Interviewer: The target is a PurM-like C-terminal domain-containing protein from a Thermoplasmatales archaeon. What is the site like?

Designer: It spans helices, strands and loops, with hydrophobic side chains bordered by acidic ones. Every structure and binding effect we discuss is computed, not measured.

Interviewer: The target sequence is: MDLKKEGNHLYLIGETKKELGGSEYAQILGLTGGVVPKTDVSLLKRSMETLLGLMEKGYIKSCHDVGEGGLAVTLAEMSIGGDVGIEVDIDGVAGGKLREDVALFSESNTRWVVEVEDKNMVEKNLRDKSIPYVYLGRVKGKSLRISMGDKLLISEDVDEVRRLWKEPIWHYMG

The starting binder, a nanobody numbered sequentially rather than by an antibody scheme, is: EVQLVESGGGLVQAGGSLRLSCVASGIIFGDKLIAWYRQPPGNERDWVATIGYFIYARADSVKGRFTVSRDNAKNTLYLQMNSLEPEDTATYYCWDFFGIIWGQGTLVTVSS

The predicted pose of the binder on its target:
């Protein structure tokens, strides 16, 4: 789902665990706890029903599930698809205790990124249903910018990333 | 059989440069997320950088010094390391996030 409008707010919905790509990856890197991901069926149902309701009422402007490549790929797909930049901070993900790569690339299931115009209405509905969420930042500009606190981890011009992705040789010039 | 083979490591003086390569066989890198990790002697593996799916991400510690690139025609991932410091001494690995495959690694030693 593509981003719609500069100025809108972005939220991560759901719970992020210390895992990358799957349980085998977590074990190889020494990341334990949640090694075998468990789906909380009750949270999944509440989250889907709440998000669908908010979309039907027009409070959620776009929604993208977090899948392959984690939060970073999800944000990039939404940004490139909407032809608009973002300015987000992922330091609050999972209480702010994650490694940079885990925060960016964890594939914890049962998560979404949502674009909202009215923060208060969306947050009220999420709290009322006991759905975990994290404020990420805003749709803004023409750059895909993802930070973790004072560390800028991704900073790419959306037009340049789209153009360079089609090149036979692609590299980051930092 | 899937293999990742890193190369290009060696001994270099501080301030120097090295270019590492990771050649894959048995899988196609394509647009997959592929990463460079490093393991300093006696320490855990540290994330260095990731490329794929419109993503270029780098650890803060290597920003401005290391550049990641991918040549899909050669199924090869590169790590260009500039302004090397003794703290960059480690065995460097490439890794396919979804395939659980690590290479054997290539040792980089940076002398002061």

In its CDR2 loop, Thr50 rests on target Phe105, Ile51 on target Trp170, and Tyr56 on target Glu156 and Tyr172. Which direction does predicted affinity move with Thr50Ser + Ile51Thr + Tyr56Val?

Designer: Sharply downward, and no reliable pose emerges. Trimming all three side chains probably removes too much packing. The starting design remains the parent sequence, the best so far, on which the next variant builds.

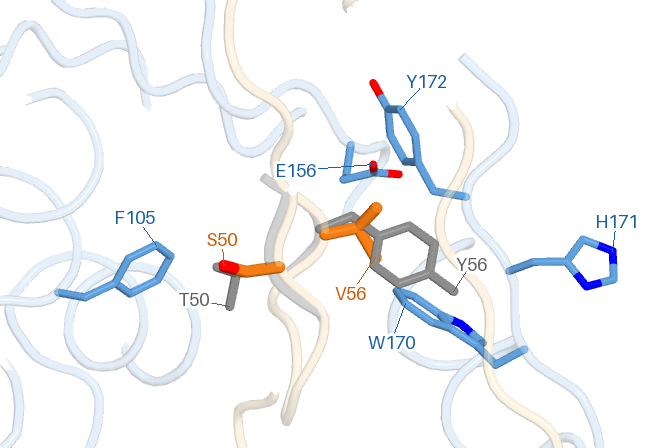
Tyr56Val and Thr50Ser overlaid on the parent pose near target Phe105 and Tyr172, with old side chains gray, new ones orange and target residues blue. Only one of the repeated predictions is pictured each time, with dashes for its possible hydrogen bonds; the text counts only contacts that most of the models share.

Interviewer: Next is Tyr53Arg + Ile55Leu + Tyr56Ala. Binder Tyr53 touches target Val73, and Ile55 touches target Ala72, Val73, Phe105 and Ile154. True or false: this variant is predicted to bind less tightly.

Designer: False; it is predicted to bind more tightly and becomes the parent sequence. The pose shifts, and Arg53 hydrogen-bonds to the backbone of target Trp165 and Glu167. Leu55 keeps most of the hydrophobic contacts, while Ala56 contributes little packing. The new bonds may help, though no substitution is isolated.

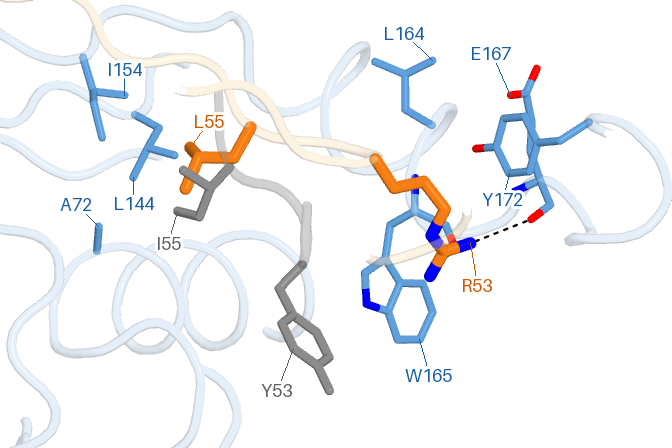
Ile55Leu and Tyr53Arg among target Ala72, Ile154, Trp165 and Glu167.

Interviewer: Binder Ala57 lies against target Phe105 and Ile154, and CDR3's Phe97 against target Tyr25 and Phe105. Would you expect Ala57Val + Phe97Glu to loosen the hold?

Designer: Yes, the modelled hold loosens greatly. In a shifted pose, Val57 adds contact with target Leu104, but Glu97 sits near target Glu68 and Glu107. Exchanging aromatic packing for charge repulsion is the likely cost.

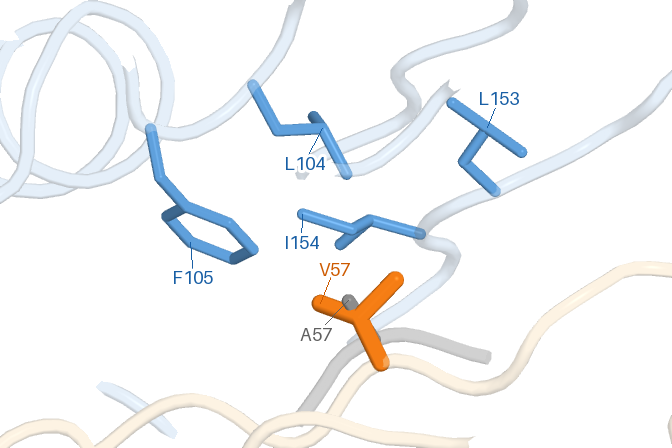
Ala57Val beside target Leu104, Phe105 and Ile154.

Interviewer: Binder Arg58 pairs backbone to backbone with target Leu153, and Phe98 grazes target Gly69 and Glu107. Where does predicted affinity go with Arg58Tyr + Phe98Lys?

Designer: Essentially nowhere, so the parent sequence stays. Tyr58 keeps the backbone bond, which needs no particular side chain. Lys98 touches target Glu68 and forms a salt bridge with Glu107, perhaps only repaying the cost of shedding water.

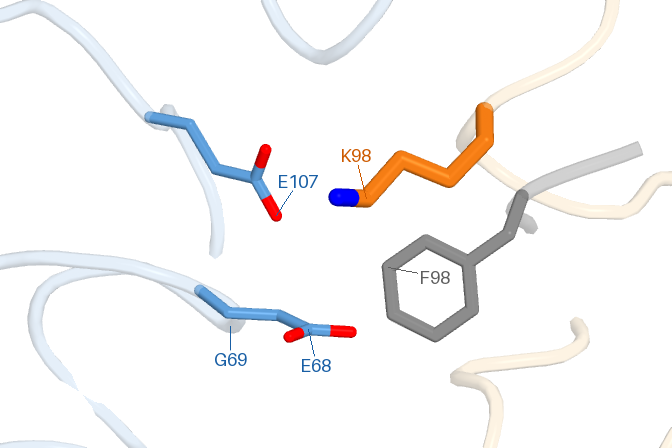
Phe98Lys near target Glu68, Gly69 and Glu107.

Interviewer: Gly30Asn + Arg53Lys + Leu55Glu changes a CDR1 glycine that skims target Tyr172, the arginine bonded to the target's backbone, and the leucine on target Ala72, Val73 and Ile154. True or false: predicted binding weakens.

Designer: True, by a wide margin, with no dependable pose. Burying glutamate among hydrophobic residues is probably costly, and lysine may not reproduce arginine's hydrogen bonds.

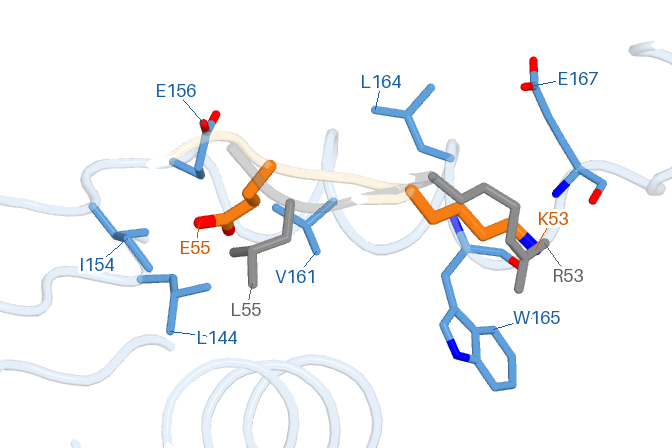
Arg53Lys and Leu55Glu overlaid on the parent pose near target Ile154, Trp165 and Glu167.

Interviewer: Binder Thr50 and Phe97 both lean on target Phe105, while Phe98 has only glancing contacts. Should Thr50Ser + Phe97Leu + Phe98Ile loosen the hold?

Designer: Yes, it loosens in the prediction. Ser50 still meets target Phe105, and Ile98's backbone bonds to target Tyr25, but Leu97 scarcely reaches either ring. Reduced aromatic packing may explain it.

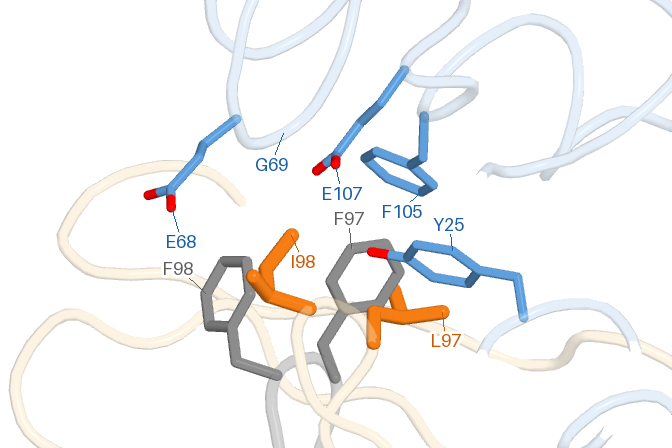
Phe98Ile and Phe97Leu beside target Tyr25, Phe105 and Glu107.

Interviewer: Thr50Ile + Arg58Tyr + Ile100His alters residues touching target Phe105, Leu153 and Glu24, respectively. Which way does computed affinity move?

Designer: Far downward, without a trustworthy pose. Tyr58 is tolerated in an earlier variant, so suspicion falls on the bulkier Ile50 or on His100 in CDR3.

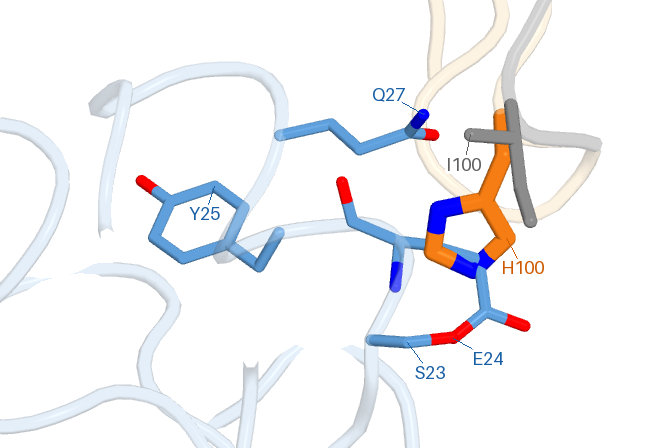
Ile100His overlaid on the parent pose near target Glu24, Tyr25 and Gln27.

Interviewer: Neither Lys32 in CDR1 nor Gly52 in CDR2 touches the target consistently. True or false: Lys32Arg + Gly52His binds less tightly than the parent sequence.

Designer: False; predicted binding is tighter, and both substitutions carry forward. His52 reaches target Val73, and binder Leu55 gains target Ala76. Arg32 still lacks a steady contact, so histidine filling empty space is the likelier explanation, though unproven.

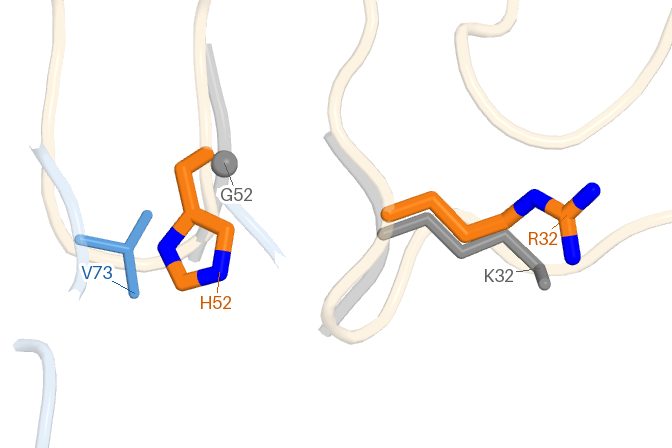
Gly52His and Lys32Arg, shown with target Val73.

Interviewer: On this parent sequence, Ala57 touches target Phe105 and Ile154, and Phe97 touches target Leu20 and Phe105. Would you expect Ala57Val + Phe97Glu to loosen the hold here?

Designer: Yes, the predicted hold loosens. The binder shifts, Val57 moves onto target Asp101, Leu104 and Leu153, and Glu97 merely brushes target Gly22. Binder His52 and Phe54 lose target Val73 and Ile80, respectively, suggesting that the pair disturbs packing beyond its own positions.

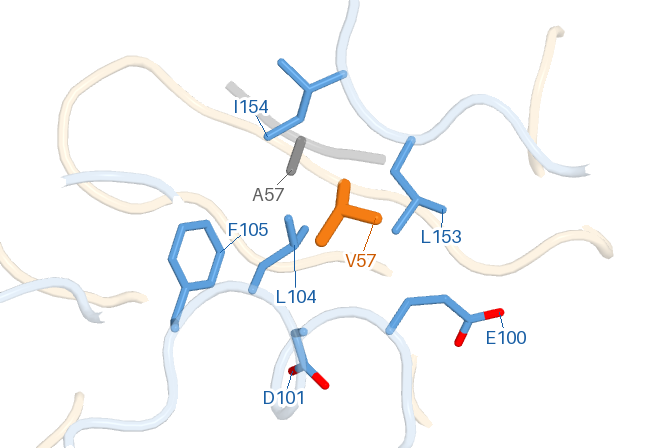
Ala57Val among target Asp101, Leu104, Phe105 and Leu153.

Interviewer: Binder Phe54 nestles among target Ala76, Ile80, Val161, Leu164 and Trp165, Gly30 grazes target Ile169, and Phe97 still meets target Phe105. Where does modelled affinity go with Gly30Asp + Phe54Val + Phe97Glu?

Designer: Steeply downward. Asp30 remains peripheral, Val54 loses target Ala76, Ile80 and Val161, and Glu97 approaches target Glu107. An underfilled pocket and charge repulsion probably both contribute.

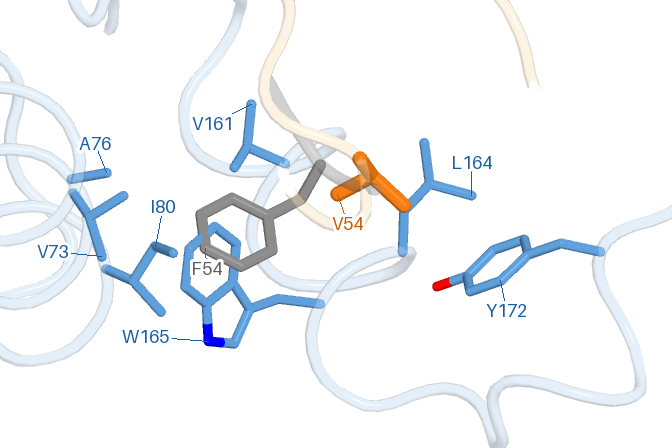
Phe54Val near target Ala76, Ile80, Val161 and Trp165.

Interviewer: Phe54Ile + Leu55Phe + Ile100Asn changes that same pocket residue, the leucine on target Ala72, Val73, Ala76 and Ile154, and the isoleucine on target Glu24 and Gln27. True or false: it binds less tightly.

Designer: False; it is computed to bind more tightly and becomes the parent sequence. Ile54 fits against target Ala76, Glu77, Ile80 and Val161. Phe55 keeps leucine's contacts and adds target Phe105 and Glu156, while Asn100 hydrogen-bonds to target Gln27. Fuller packing and a polar partner plausibly outweigh binder Arg53's lost bond to target Trp165.

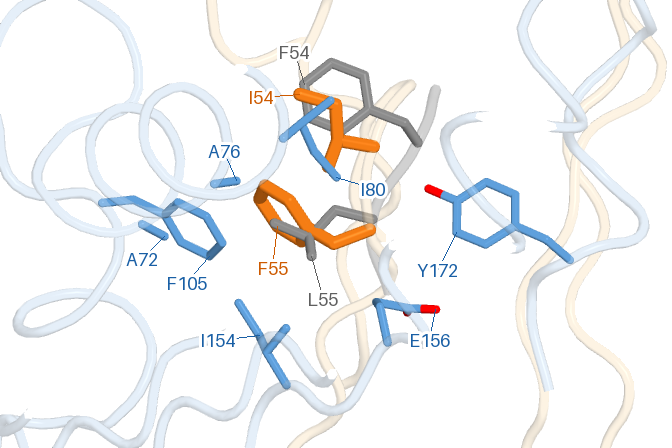
Leu55Phe and Phe54Ile among target Ala76, Ile80, Phe105 and Ile154.

Interviewer: Binder Arg53 now only skims the target, Phe55 fills the hydrophobic patch, and Ala56's backbone bonds to target Glu156. Would Arg53His + Phe55Tyr + Ala56Glu loosen the hold?

Designer: Yes, severely in the prediction, leaving no convincing pose. Tyrosine's hydroxyl may be buried without a partner, and Glu56 could repel target Glu156.

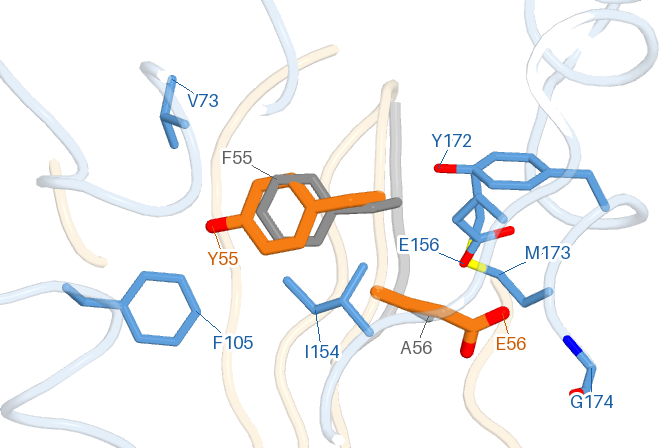
Phe55Tyr and Ala56Glu overlaid on the parent pose near target Phe105, Ile154 and Glu156.

Interviewer: CDR1's Leu33 touches target Gly69, Val73 and Phe105, sharing the latter two with binder Phe55. Which direction does predicted affinity take with Leu33Lys + Phe55Leu?

Designer: Strongly downward, and the binder cannot be placed reliably. Leu55 serves in earlier parent sequences, so a charge at the hydrophobic position 33 is the stronger suspect.

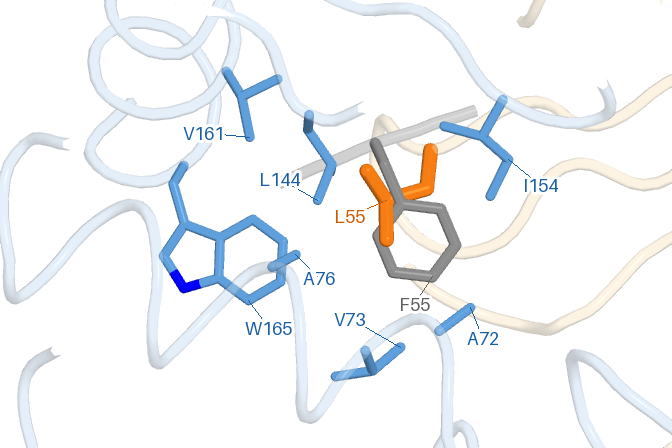
Phe55Leu near target Ala72, Val73, Ala76 and Ile154.

Interviewer: Consider Ala56Arg + Trp95Met + Phe97Ile. Binder Ala56 bonds to target Glu156; in CDR3, Trp95 covers target Tyr25 and Ile28, and Phe97 meets target Tyr25 and Glu107. True or false: binding weakens.

Designer: False; predicted binding is roughly equal, and the parent sequence stays. Arg56 adds a salt bridge to target Glu156, Met95 hardly reaches target Ile28, and Ile97 keeps target Tyr25. Gains and losses may cancel.

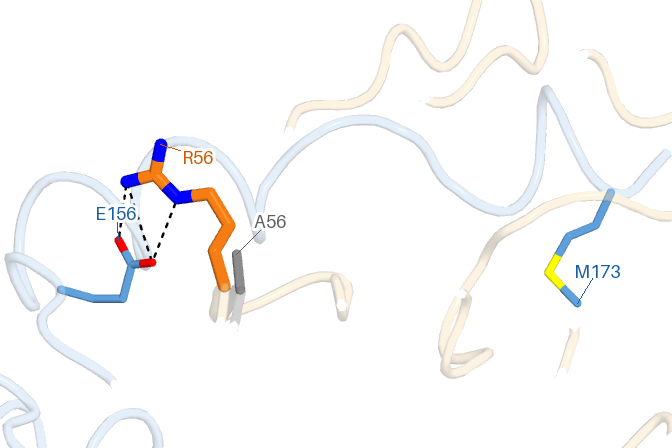
Ala56Arg beside target Glu156 and Met173.

Interviewer: With binder Ile54 against target Ala76, Glu77, Ile80 and Val161, and Phe97 as before, would you expect Ile54Met + Phe97Trp to loosen the hold?

Designer: No, the modelled hold is about unchanged, and neither is kept. Met54 touches the same residues. Trp97 contacts target Ile28 and Phe105 and hydrogen-bonds to Glu107, but neighbouring CDR3 contacts disappear, possibly offsetting that gain.

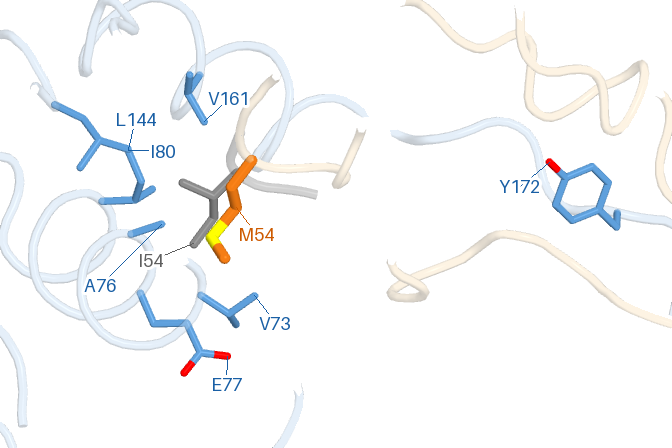
Ile54Met among target Ala76, Glu77, Ile80 and Val161.

Interviewer: Phe55Tyr + Arg58Lys + Ala59Ile changes the ring in the hydrophobic patch, the backbone partner of target Leu153, and an alanine grazing target Glu100. Which way does computed affinity move?

Designer: Far downward, with no credible pose to explain why. Both variants containing Tyr55 fare badly, which suggests an unwelcome hydroxyl, although neither isolates it.

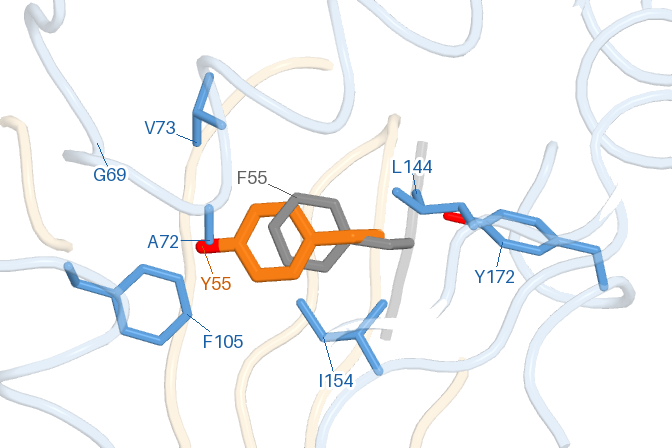
Phe55Tyr overlaid on the parent pose near target Ala72, Val73, Phe105 and Ile154.

Interviewer: Binder Arg53 brushes target Trp165, Ile169 and Tyr172, while Phe55 bridges target Val73, Phe105 and Ile154. True or false: Arg53Leu + Phe55Val binds less tightly.

Designer: True, much less tightly by prediction. The pose shifts, Leu53 rests on target Trp165, and Val55 retains only target Ile154. Valine seems too small to span the patch.

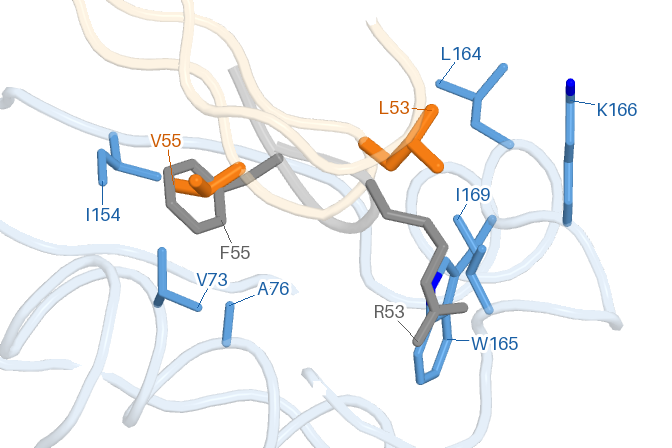
Phe55Val and Arg53Leu near target Val73, Ile154 and Trp165.

Interviewer: Which design comes out best overall?

Designer: The one carrying Lys32Arg + Gly52His + Tyr53Arg + Phe54Ile + Ile55Phe + Tyr56Ala + Ile100Asn. It has a confidently modelled interface and is predicted to bind far better than the start. Its sequence is: EVQLVESGGGLVQAGGSLRLSCVASGIIFGDRLIAWYRQPPGNERDWVATIHRIFAARADSVKGRFTVSRDNAKNTLYLQMNSLEPEDTATYYCWDFFGNIWGQGTLVTVSS

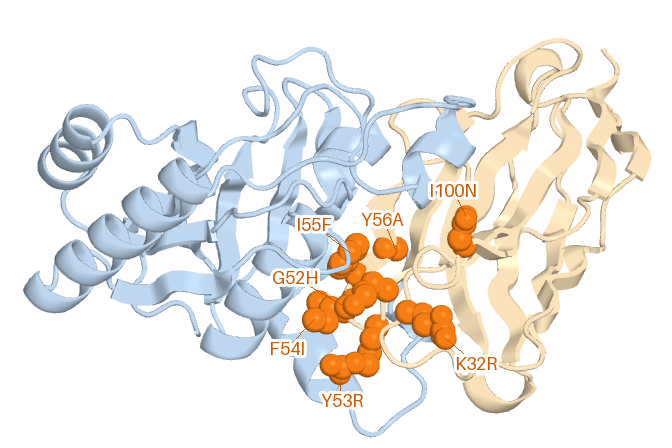
The final complex, with the target pale blue, the binder pale orange and side chains that differ from the start as orange spheres.

Interviewer: So what does this target want from a binder?

Designer: The predictions favor a hydrophobic centre, though individual roles are inferred from combined substitutions. Binder position 55 suits phenylalanine, spanning target Ala72, Val73, Ala76, Phe105 and Ile154. Position 54 suits a sizeable hydrophobe, such as isoleucine or methionine, against target Ile80 and Val161. Binder Leu33, Thr50, His52 and framework Trp47 complete the packing around target Val73 and Phe105.

Beside that centre, the backbones of binder positions 56 and 58 bond to a target strand. In CDR3, the predictions favor bulky nonpolar residues at 95 and 97 near target Tyr25, and accommodate asparagine at 100 beside target Gln27. They argue against small, polar or charged replacements at binder position 55, lysine at 33, and glutamate at 97, close to the target's acidic Glu68 and Glu107.